Interviewer: The target is ecotin from Rickettsia: MQNLLSLFIIFFCLNTYSNPMPLGLELNKTTNIDLTKKYKIINKEPNYWQGYNYYIEPNEKTISKALVICNDFNVIEAVILKINIV

The starting minibinder is: MKVIIEVLYNRLIGDLGDEEEYRITVEVEKGKLVLRKVKDSDGEILELDDDQKDKILKSIKKEVEKFIQ

Predicted starting complex, target first:
Amino acid sequence: MQNLLSLFIIFFCLNTYSNPMPLGLELNKTTNIDLTKKYKIINKEPNYWQGYNYYIEPNEKTISKALVICNDFNVIEAVILKINIV
Amino acid sequence: MKVIIEVLYNRLIGDLGDEEEYRITVEVEKGKLVLRKVKDSDGEILELDDDQKDKILKSIKKEVEKFIQ
């Protein structure tokens, strides 16, 4: 019994998914402050959800566009990548 | 919470046939890549069976996955 809670926690963690981290940016955690520390912002525009969309320089040759969507708390909720495969 | 990847692909892929520029939309869902749609160069959404979808995903997986982990 004493280790049953520990075993349940380990099993639960094996069956859950972590937040995606495209370009090292963890969704629902990384903020615009952390974003600007890591990537150069090419363009910033307001979005429909009272937050901002950030077009960044992705530092990857095969990625032609990288769009980072922040909510009204400046937290990243979405990342859209355009990748060229030749 | 979404990660959407649009792949511009300039080679023959799966059983699509022609040497053409395809726009392949994938989404990350529960830690896996899911093919949402494939457009040809005219913007037409292709109707694909499961085998074609699997071949397309396999063709792009290596390049796409390195950016989403």

Designer: All structures and binding effects here are model predictions, not experimental findings.

Interviewer: Is E6Q+F67N predicted to compromise binding relative to the starting design?

Designer: Yes, severely, and the model finds no reliable placement for the binder. Before, E6 on the binder's first strand forms a salt bridge with target K82, while F67 on its helix rests against target L23, E60, I63 and I83. Losing either the charge or the large nonpolar ring could be responsible.

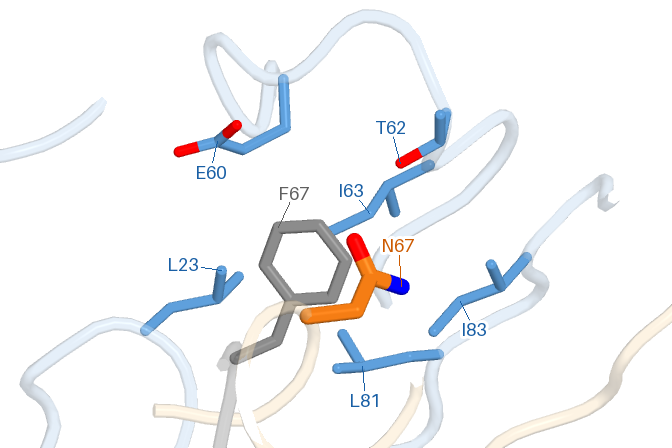
F67N overlaid on the earlier pose near target L23, I63 and I83, with the old side chain gray, the new one orange and target residues blue. Only one of the repeated predictions is pictured each time, with dashes for its possible hydrogen bonds; the text follows the consensus of the predictions, so the two can differ.

Interviewer: Suppose E6D+R11L were present. Would this become a poorer binder?

Designer: Yes, a poorer one is predicted. D6 keeps the backbone hydrogen bonds to target L81 and I83, but loses contact with target K82, perhaps because aspartate is shorter. In the loop after the strand, leucine gives up R11's packing and hydrogen bond with target V86. Either loss could matter.

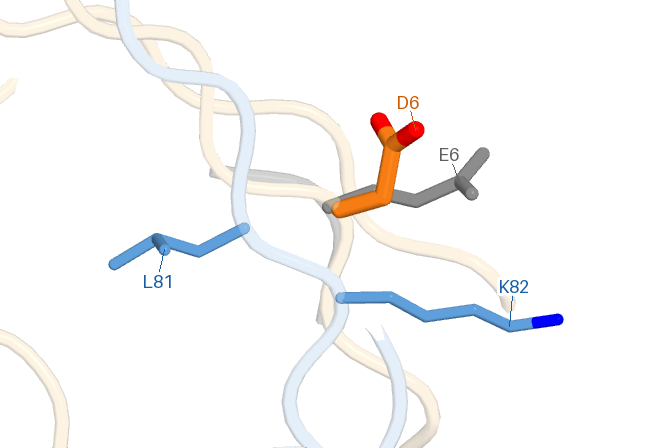
E6D beside target L81 and K82.

Interviewer: Assume V3M+I5F were introduced. Is binding predicted to drop?

Designer: Yes, it's predicted to drop. On the binder's strand, V3 nestles against target P20, P22 and L27, whereas methionine reaches only P22. F5 adds target L81 to the existing I83 contact, but the K82 salt bridge and F67's backbone bond to target L23 disappear. The larger side chains may fit less neatly.

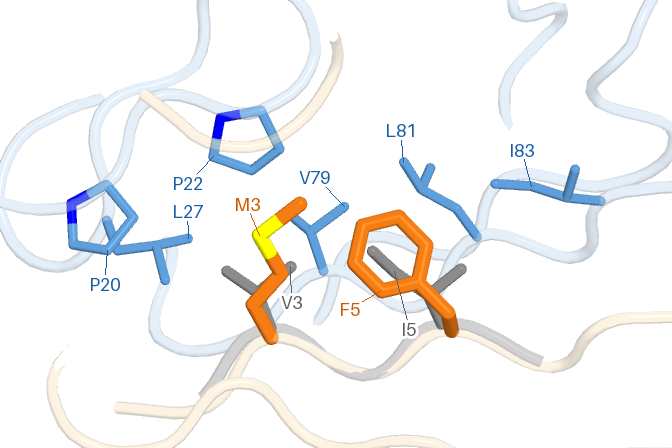
V3M+I5F among target P20, P22, L27, L81 and I83.

Interviewer: Imagine a version that differs only by L8I+K30N. How would its affinity compare?

Designer: Its predicted affinity is much higher, so it becomes the running best. I8 keeps the strand's backbone bonds to target I83 and I85 and its contact with N84, and now touches K82, although E6's salt bridge is lost. Binder position 30, in a loop, has no lasting target contact either way. I can't divide the credit between them.

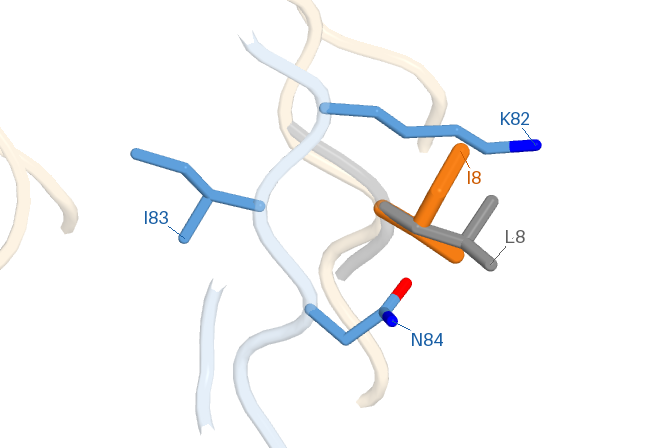
L8I beside target K82, I83 and N84.

Interviewer: Classify the effect of I4V+I5Q on affinity: enhancing, neutral or detrimental?

Designer: Strongly detrimental in the prediction, with no dependable bound structure. In the running best, I4 lies against target I80, and I5 against target L81 and I83. Trimming one and making the other polar plausibly weakens this hydrophobic stretch of the strand.

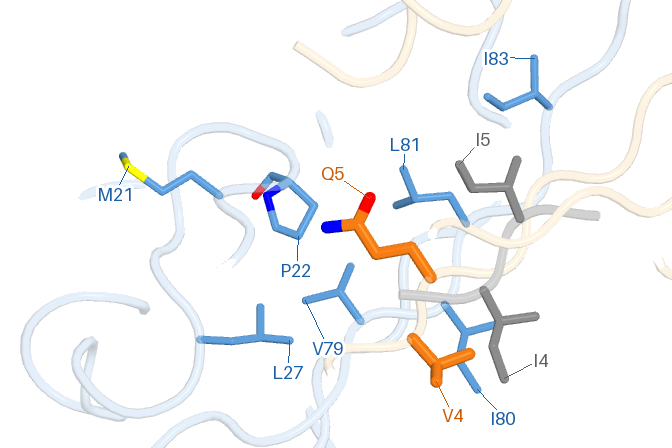
I4V+I5Q overlaid on the earlier pose near target I80, L81 and I83.

Interviewer: Does I8L+G14E compromise binding relative to the running best?

Designer: No, it's a predicted improvement, and both mutations carry forward. L8 keeps the backbone bonds and the target N84 contact, while binder E6 takes over touching target K82. Loop position 14 makes no persistent target contact. With leucine restored, isoleucine evidently isn't essential. This design differs from the start only by G14E and K30N, and the contacts don't explain their benefit.

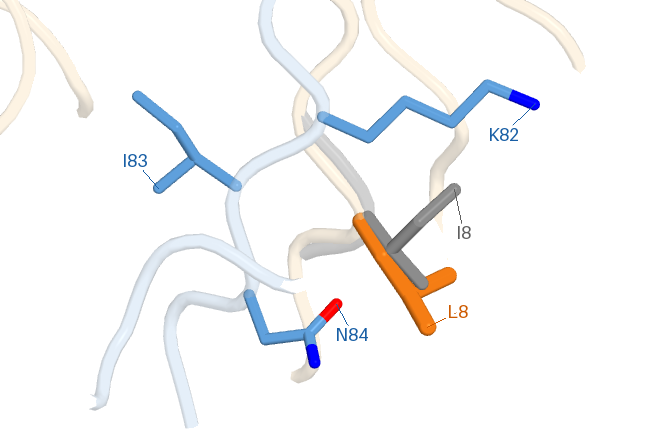
I8L next to target K82, I83 and N84.

Interviewer: Suppose I4E+E6Q were present. Would binding be poorer?

Designer: Yes, far poorer in the model, and the binder docks differently. Position 4 leaves its backbone partners, target V79 and L81, for I83, while Q6 only grazes the target strand. A charge beside nonpolar target I80, or the loss of one beside K82, may disfavor the original alignment.

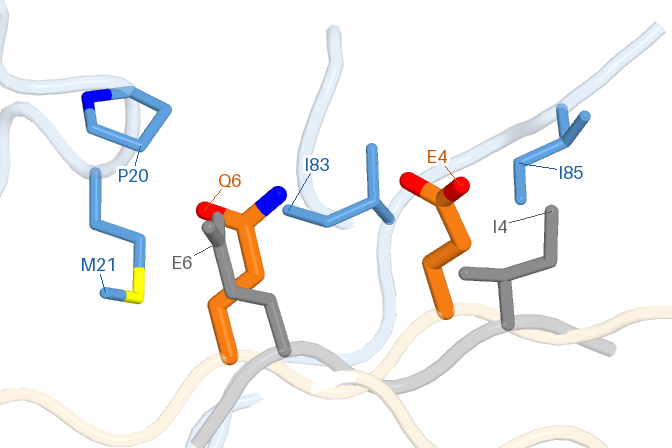
I4E+E6Q near target P20, M21, I83 and I85, with the old binder overlaid on the new pose.

Interviewer: Assume M1I+I5W+L8F were introduced. Is binding predicted to drop?

Designer: Yes, steeply, again with a changed pose. The binder's first residue leaves target N19, P20, L27 and N28 and merely brushes I85. W5 meets target K82 instead of L81 and I83, and F8 moves over to target P22, L27 and L81. The big rings may not suit the original arrangement, though no mutation is isolated.

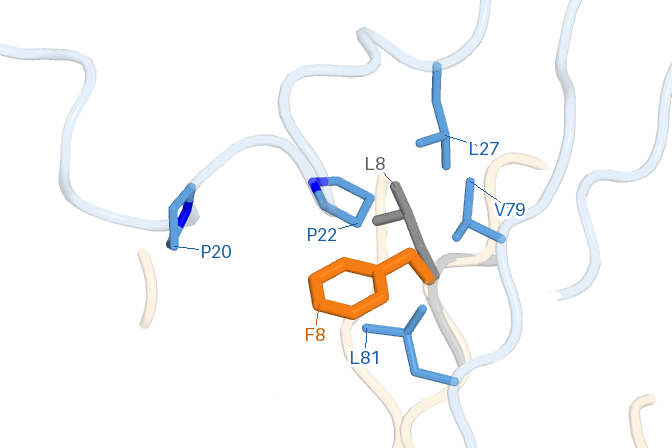
L8F near target P22, L27 and L81, with the old binder overlaid on the new pose.

Interviewer: Imagine the running best with I5K+Y9F+E63Q. How would its affinity compare?

Designer: Predicted affinity is much lower, and the binder's position becomes uncertain. Y9 on the strand and E63 on the helix both touch target I85 beforehand, and their replacements are fairly conservative. Putting a charged lysine against target L81 and I83 is my main suspect, but that's an inference.

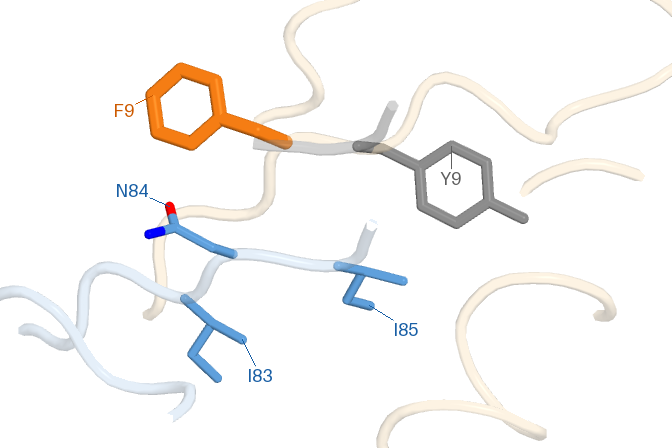
Y9F overlaid on the earlier pose near target I83, N84 and I85.

Interviewer: Is I4F+F67L enhancing, neutral or detrimental?

Designer: It's predicted to be very detrimental. Yet F4 still touches target I80, L67 still touches target E60, I63 and I83, and both keep their backbone bonds. Binder V7 and I68 even gain contacts, so the contacts don't account for the drop.

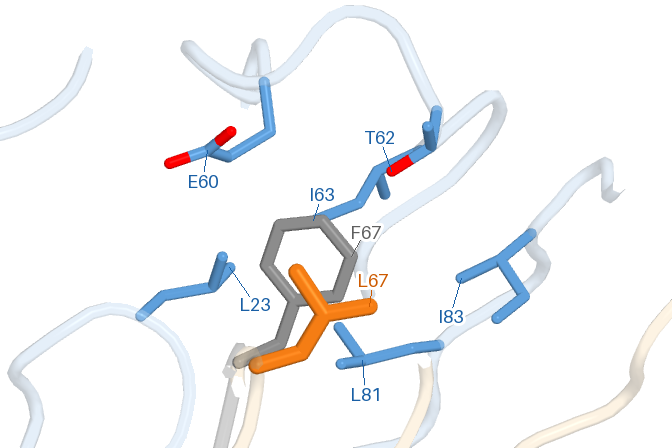
F67L among target L23, E60, I63 and I83.

Interviewer: Does V3F+I4V+I60N compromise binding?

Designer: Yes, heavily, according to the model, which can't settle on a complex. Phenylalanine may crowd V3's site by target P20, P22 and L27, and valine offers target I80 less surface. On the binder's helix, asparagine replaces I60's hydrophobic contact with target I85 with a polar group. Any of these could contribute.

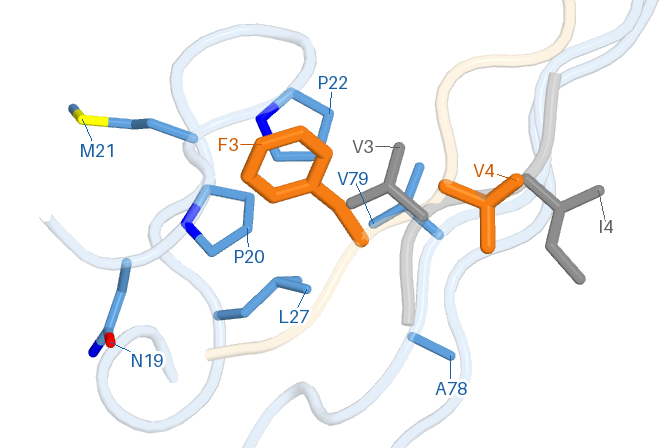
V3F+I4V overlaid on the earlier pose near target P20, P22, L27 and V79.

Interviewer: Suppose E6W+N10F were present. Would this be a poorer binder?

Designer: Yes, a much poorer one is predicted, with no trustworthy pose. Binder E6 normally lies against target K82, and N10, just past the strand, makes a backbone bond to target I85. Two bulky aromatics might disturb that pairing, and tryptophan also removes a charge that complements lysine.

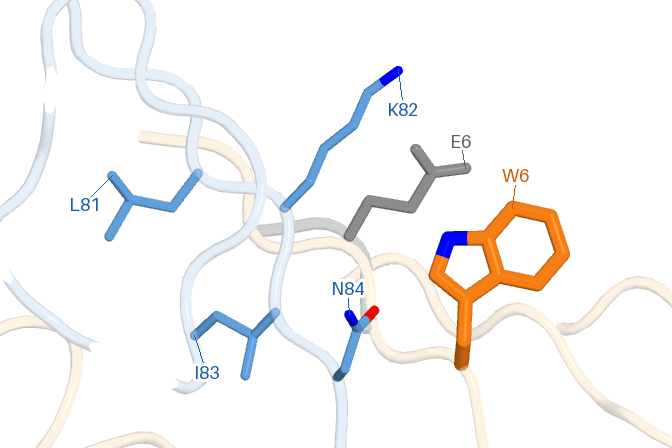
E6W overlaid on the earlier pose near target L81, K82, I83 and N84.

Interviewer: Assume M1W+K2H+I4Y were introduced. Is binding predicted to drop?

Designer: Yes, sharply, and no convincing complex emerges. In the running best, M1 sits against the target's loop residues, K2 makes backbone bonds to target E77 and V79, and I4 covers target I80. Three rings may be too bulky for this end of the strand.

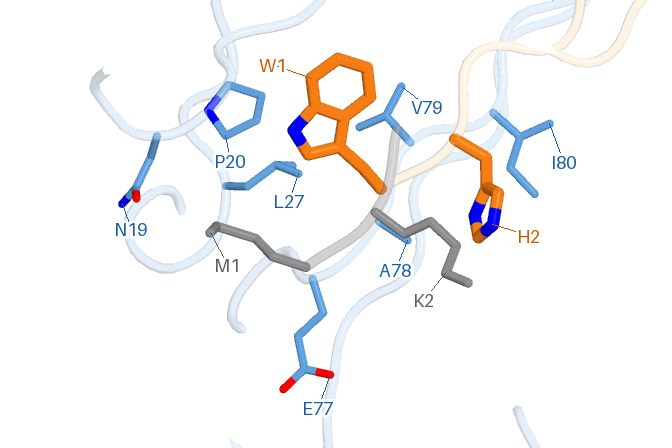
M1W+K2H overlaid on the earlier pose near target N19, P20, L27, E77 and V79.

Interviewer: Imagine a version that differs only by E6W+Q69R. How would its affinity compare?

Designer: It's far lower in the prediction, and the binder shifts. W6 abandons target L81, K82 and I83, lying against P20 and P22 and bonding to V79's backbone. The binder's last residue just skims target K65 instead of M21. Tryptophan may prefer the proline patch, pulling the strand out of register.

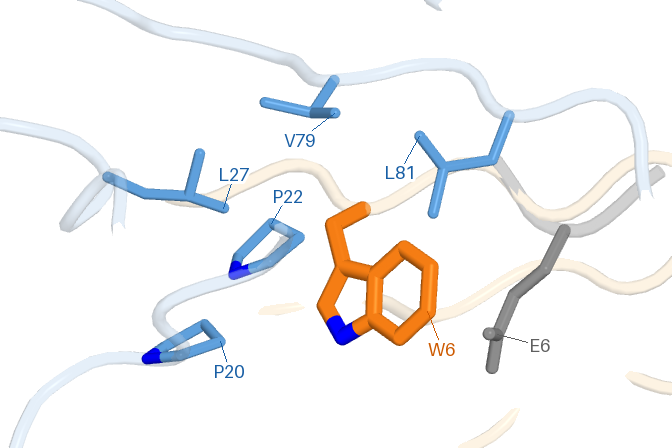
E6W near target P20, P22 and V79, with the old binder overlaid on the new pose.

Interviewer: Classify I5V+S59L+Q69N: enhancing, neutral or detrimental?

Designer: Enhancing, the model predicts, and all three join the running best. V5 keeps the contacts with target L81 and I83, consistent with a compact, strand-favoring hydrophobic residue sufficing there. Helix position 59 has no sustained target contact, and N69 only grazes target M21, as glutamine does. This design also shows E6's salt bridge again and a hydrogen bond from binder E63 to target T62, but the credit can't be assigned.

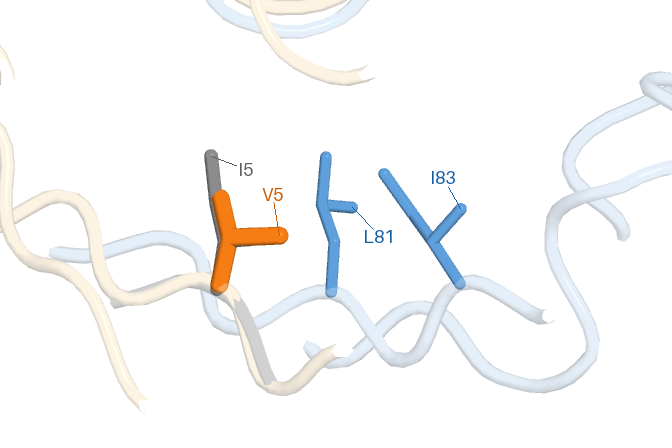
I5V against target L81 and I83.

Interviewer: Does K2I+E6W+Y9I compromise binding relative to the running best?

Designer: Yes, the predicted loss is large, and the docking is unresolved. The mutations hit the strand where it pairs with target E77 and V79, bridges to K82 and covers I85. Every candidate containing E6W fares badly, which casts suspicion on it, although it never appears alone.

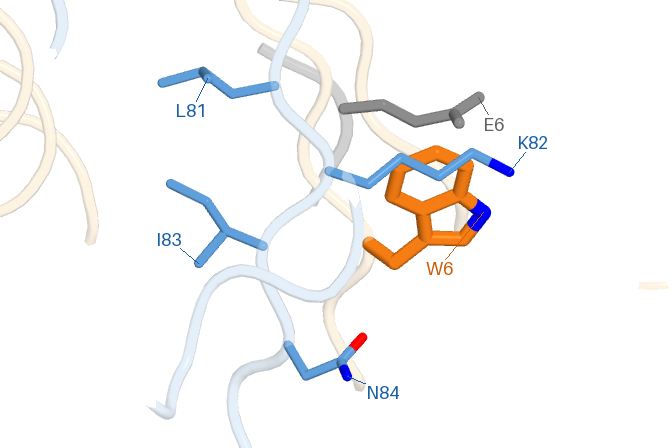
E6W overlaid on the earlier pose beside target K82, I83 and N84.

Interviewer: Suppose M1R+E63N+F67Y were present. Would binding be poorer?

Designer: Yes, much poorer by prediction. R1 retains only target N28, losing N19, P20 and L27. On the helix, N63 still touches target I85 but loses the hydrogen bond to T62. Y67 picks up a bond to that threonine, but no longer rests against target L23. The lost nonpolar contacts may outweigh that gain.

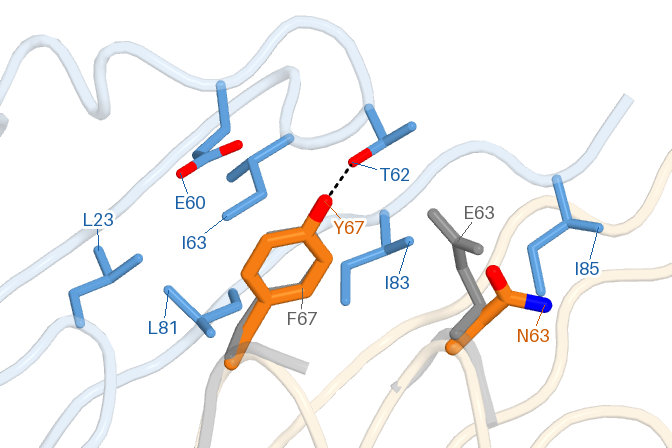
E63N+F67Y among target L23, T62, I63, I83 and I85.

Interviewer: Which design comes out best overall?

Designer: The one carrying I5V+G14E+K30N+S59L+Q69N. It has a confidently modelled interface and is predicted to bind far better than the start.

Its sequence is: MKVIVEVLYNRLIEDLGDEEEYRITVEVENGKLVLRKVKDSDGEILELDDDQKDKILKLIKKEVEKFIN

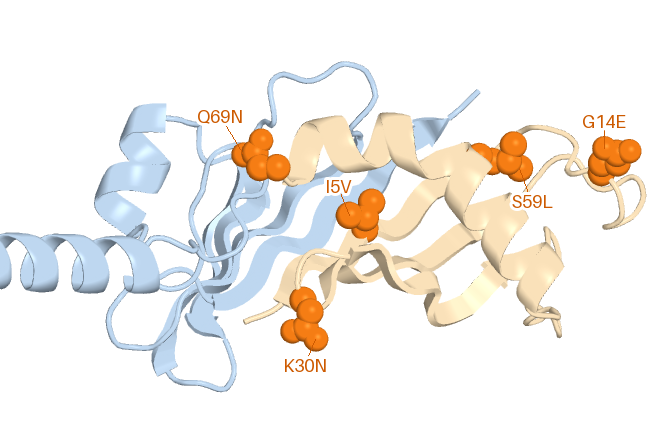
The final complex, with the target pale blue, the binder pale orange and side chains that differ from the start as orange spheres.

Interviewer: What does this target want from a binder?

Designer: The predictions favor a strand whose backbone pairs with target E77 through I85, using binder positions 2, 4, 6, 8 and 10. They favor methionine at 1 and valine at 3 against the target's proline-containing loop, isoleucine at 4 against I80, and valine or isoleucine at 5 against L81 and I83. Glutamate at 6 complements target K82, leucine or isoleucine suits 8, and arginine at 11 engages target V86.

Binder V7, Y9, I60 and E63 surround target I85, and phenylalanine is favored at 67, against target L23, I63 and I83. Several mutations in the improved designs lie outside these contacts, so the interface alone doesn't explain the gains.

Avoid adding bulky aromatics along the strand, putting polar or charged residues at 4 and 5, or replacing E6 or F67. Because the mutations always come in groups, these are patterns in the predictions rather than verdicts on single residues.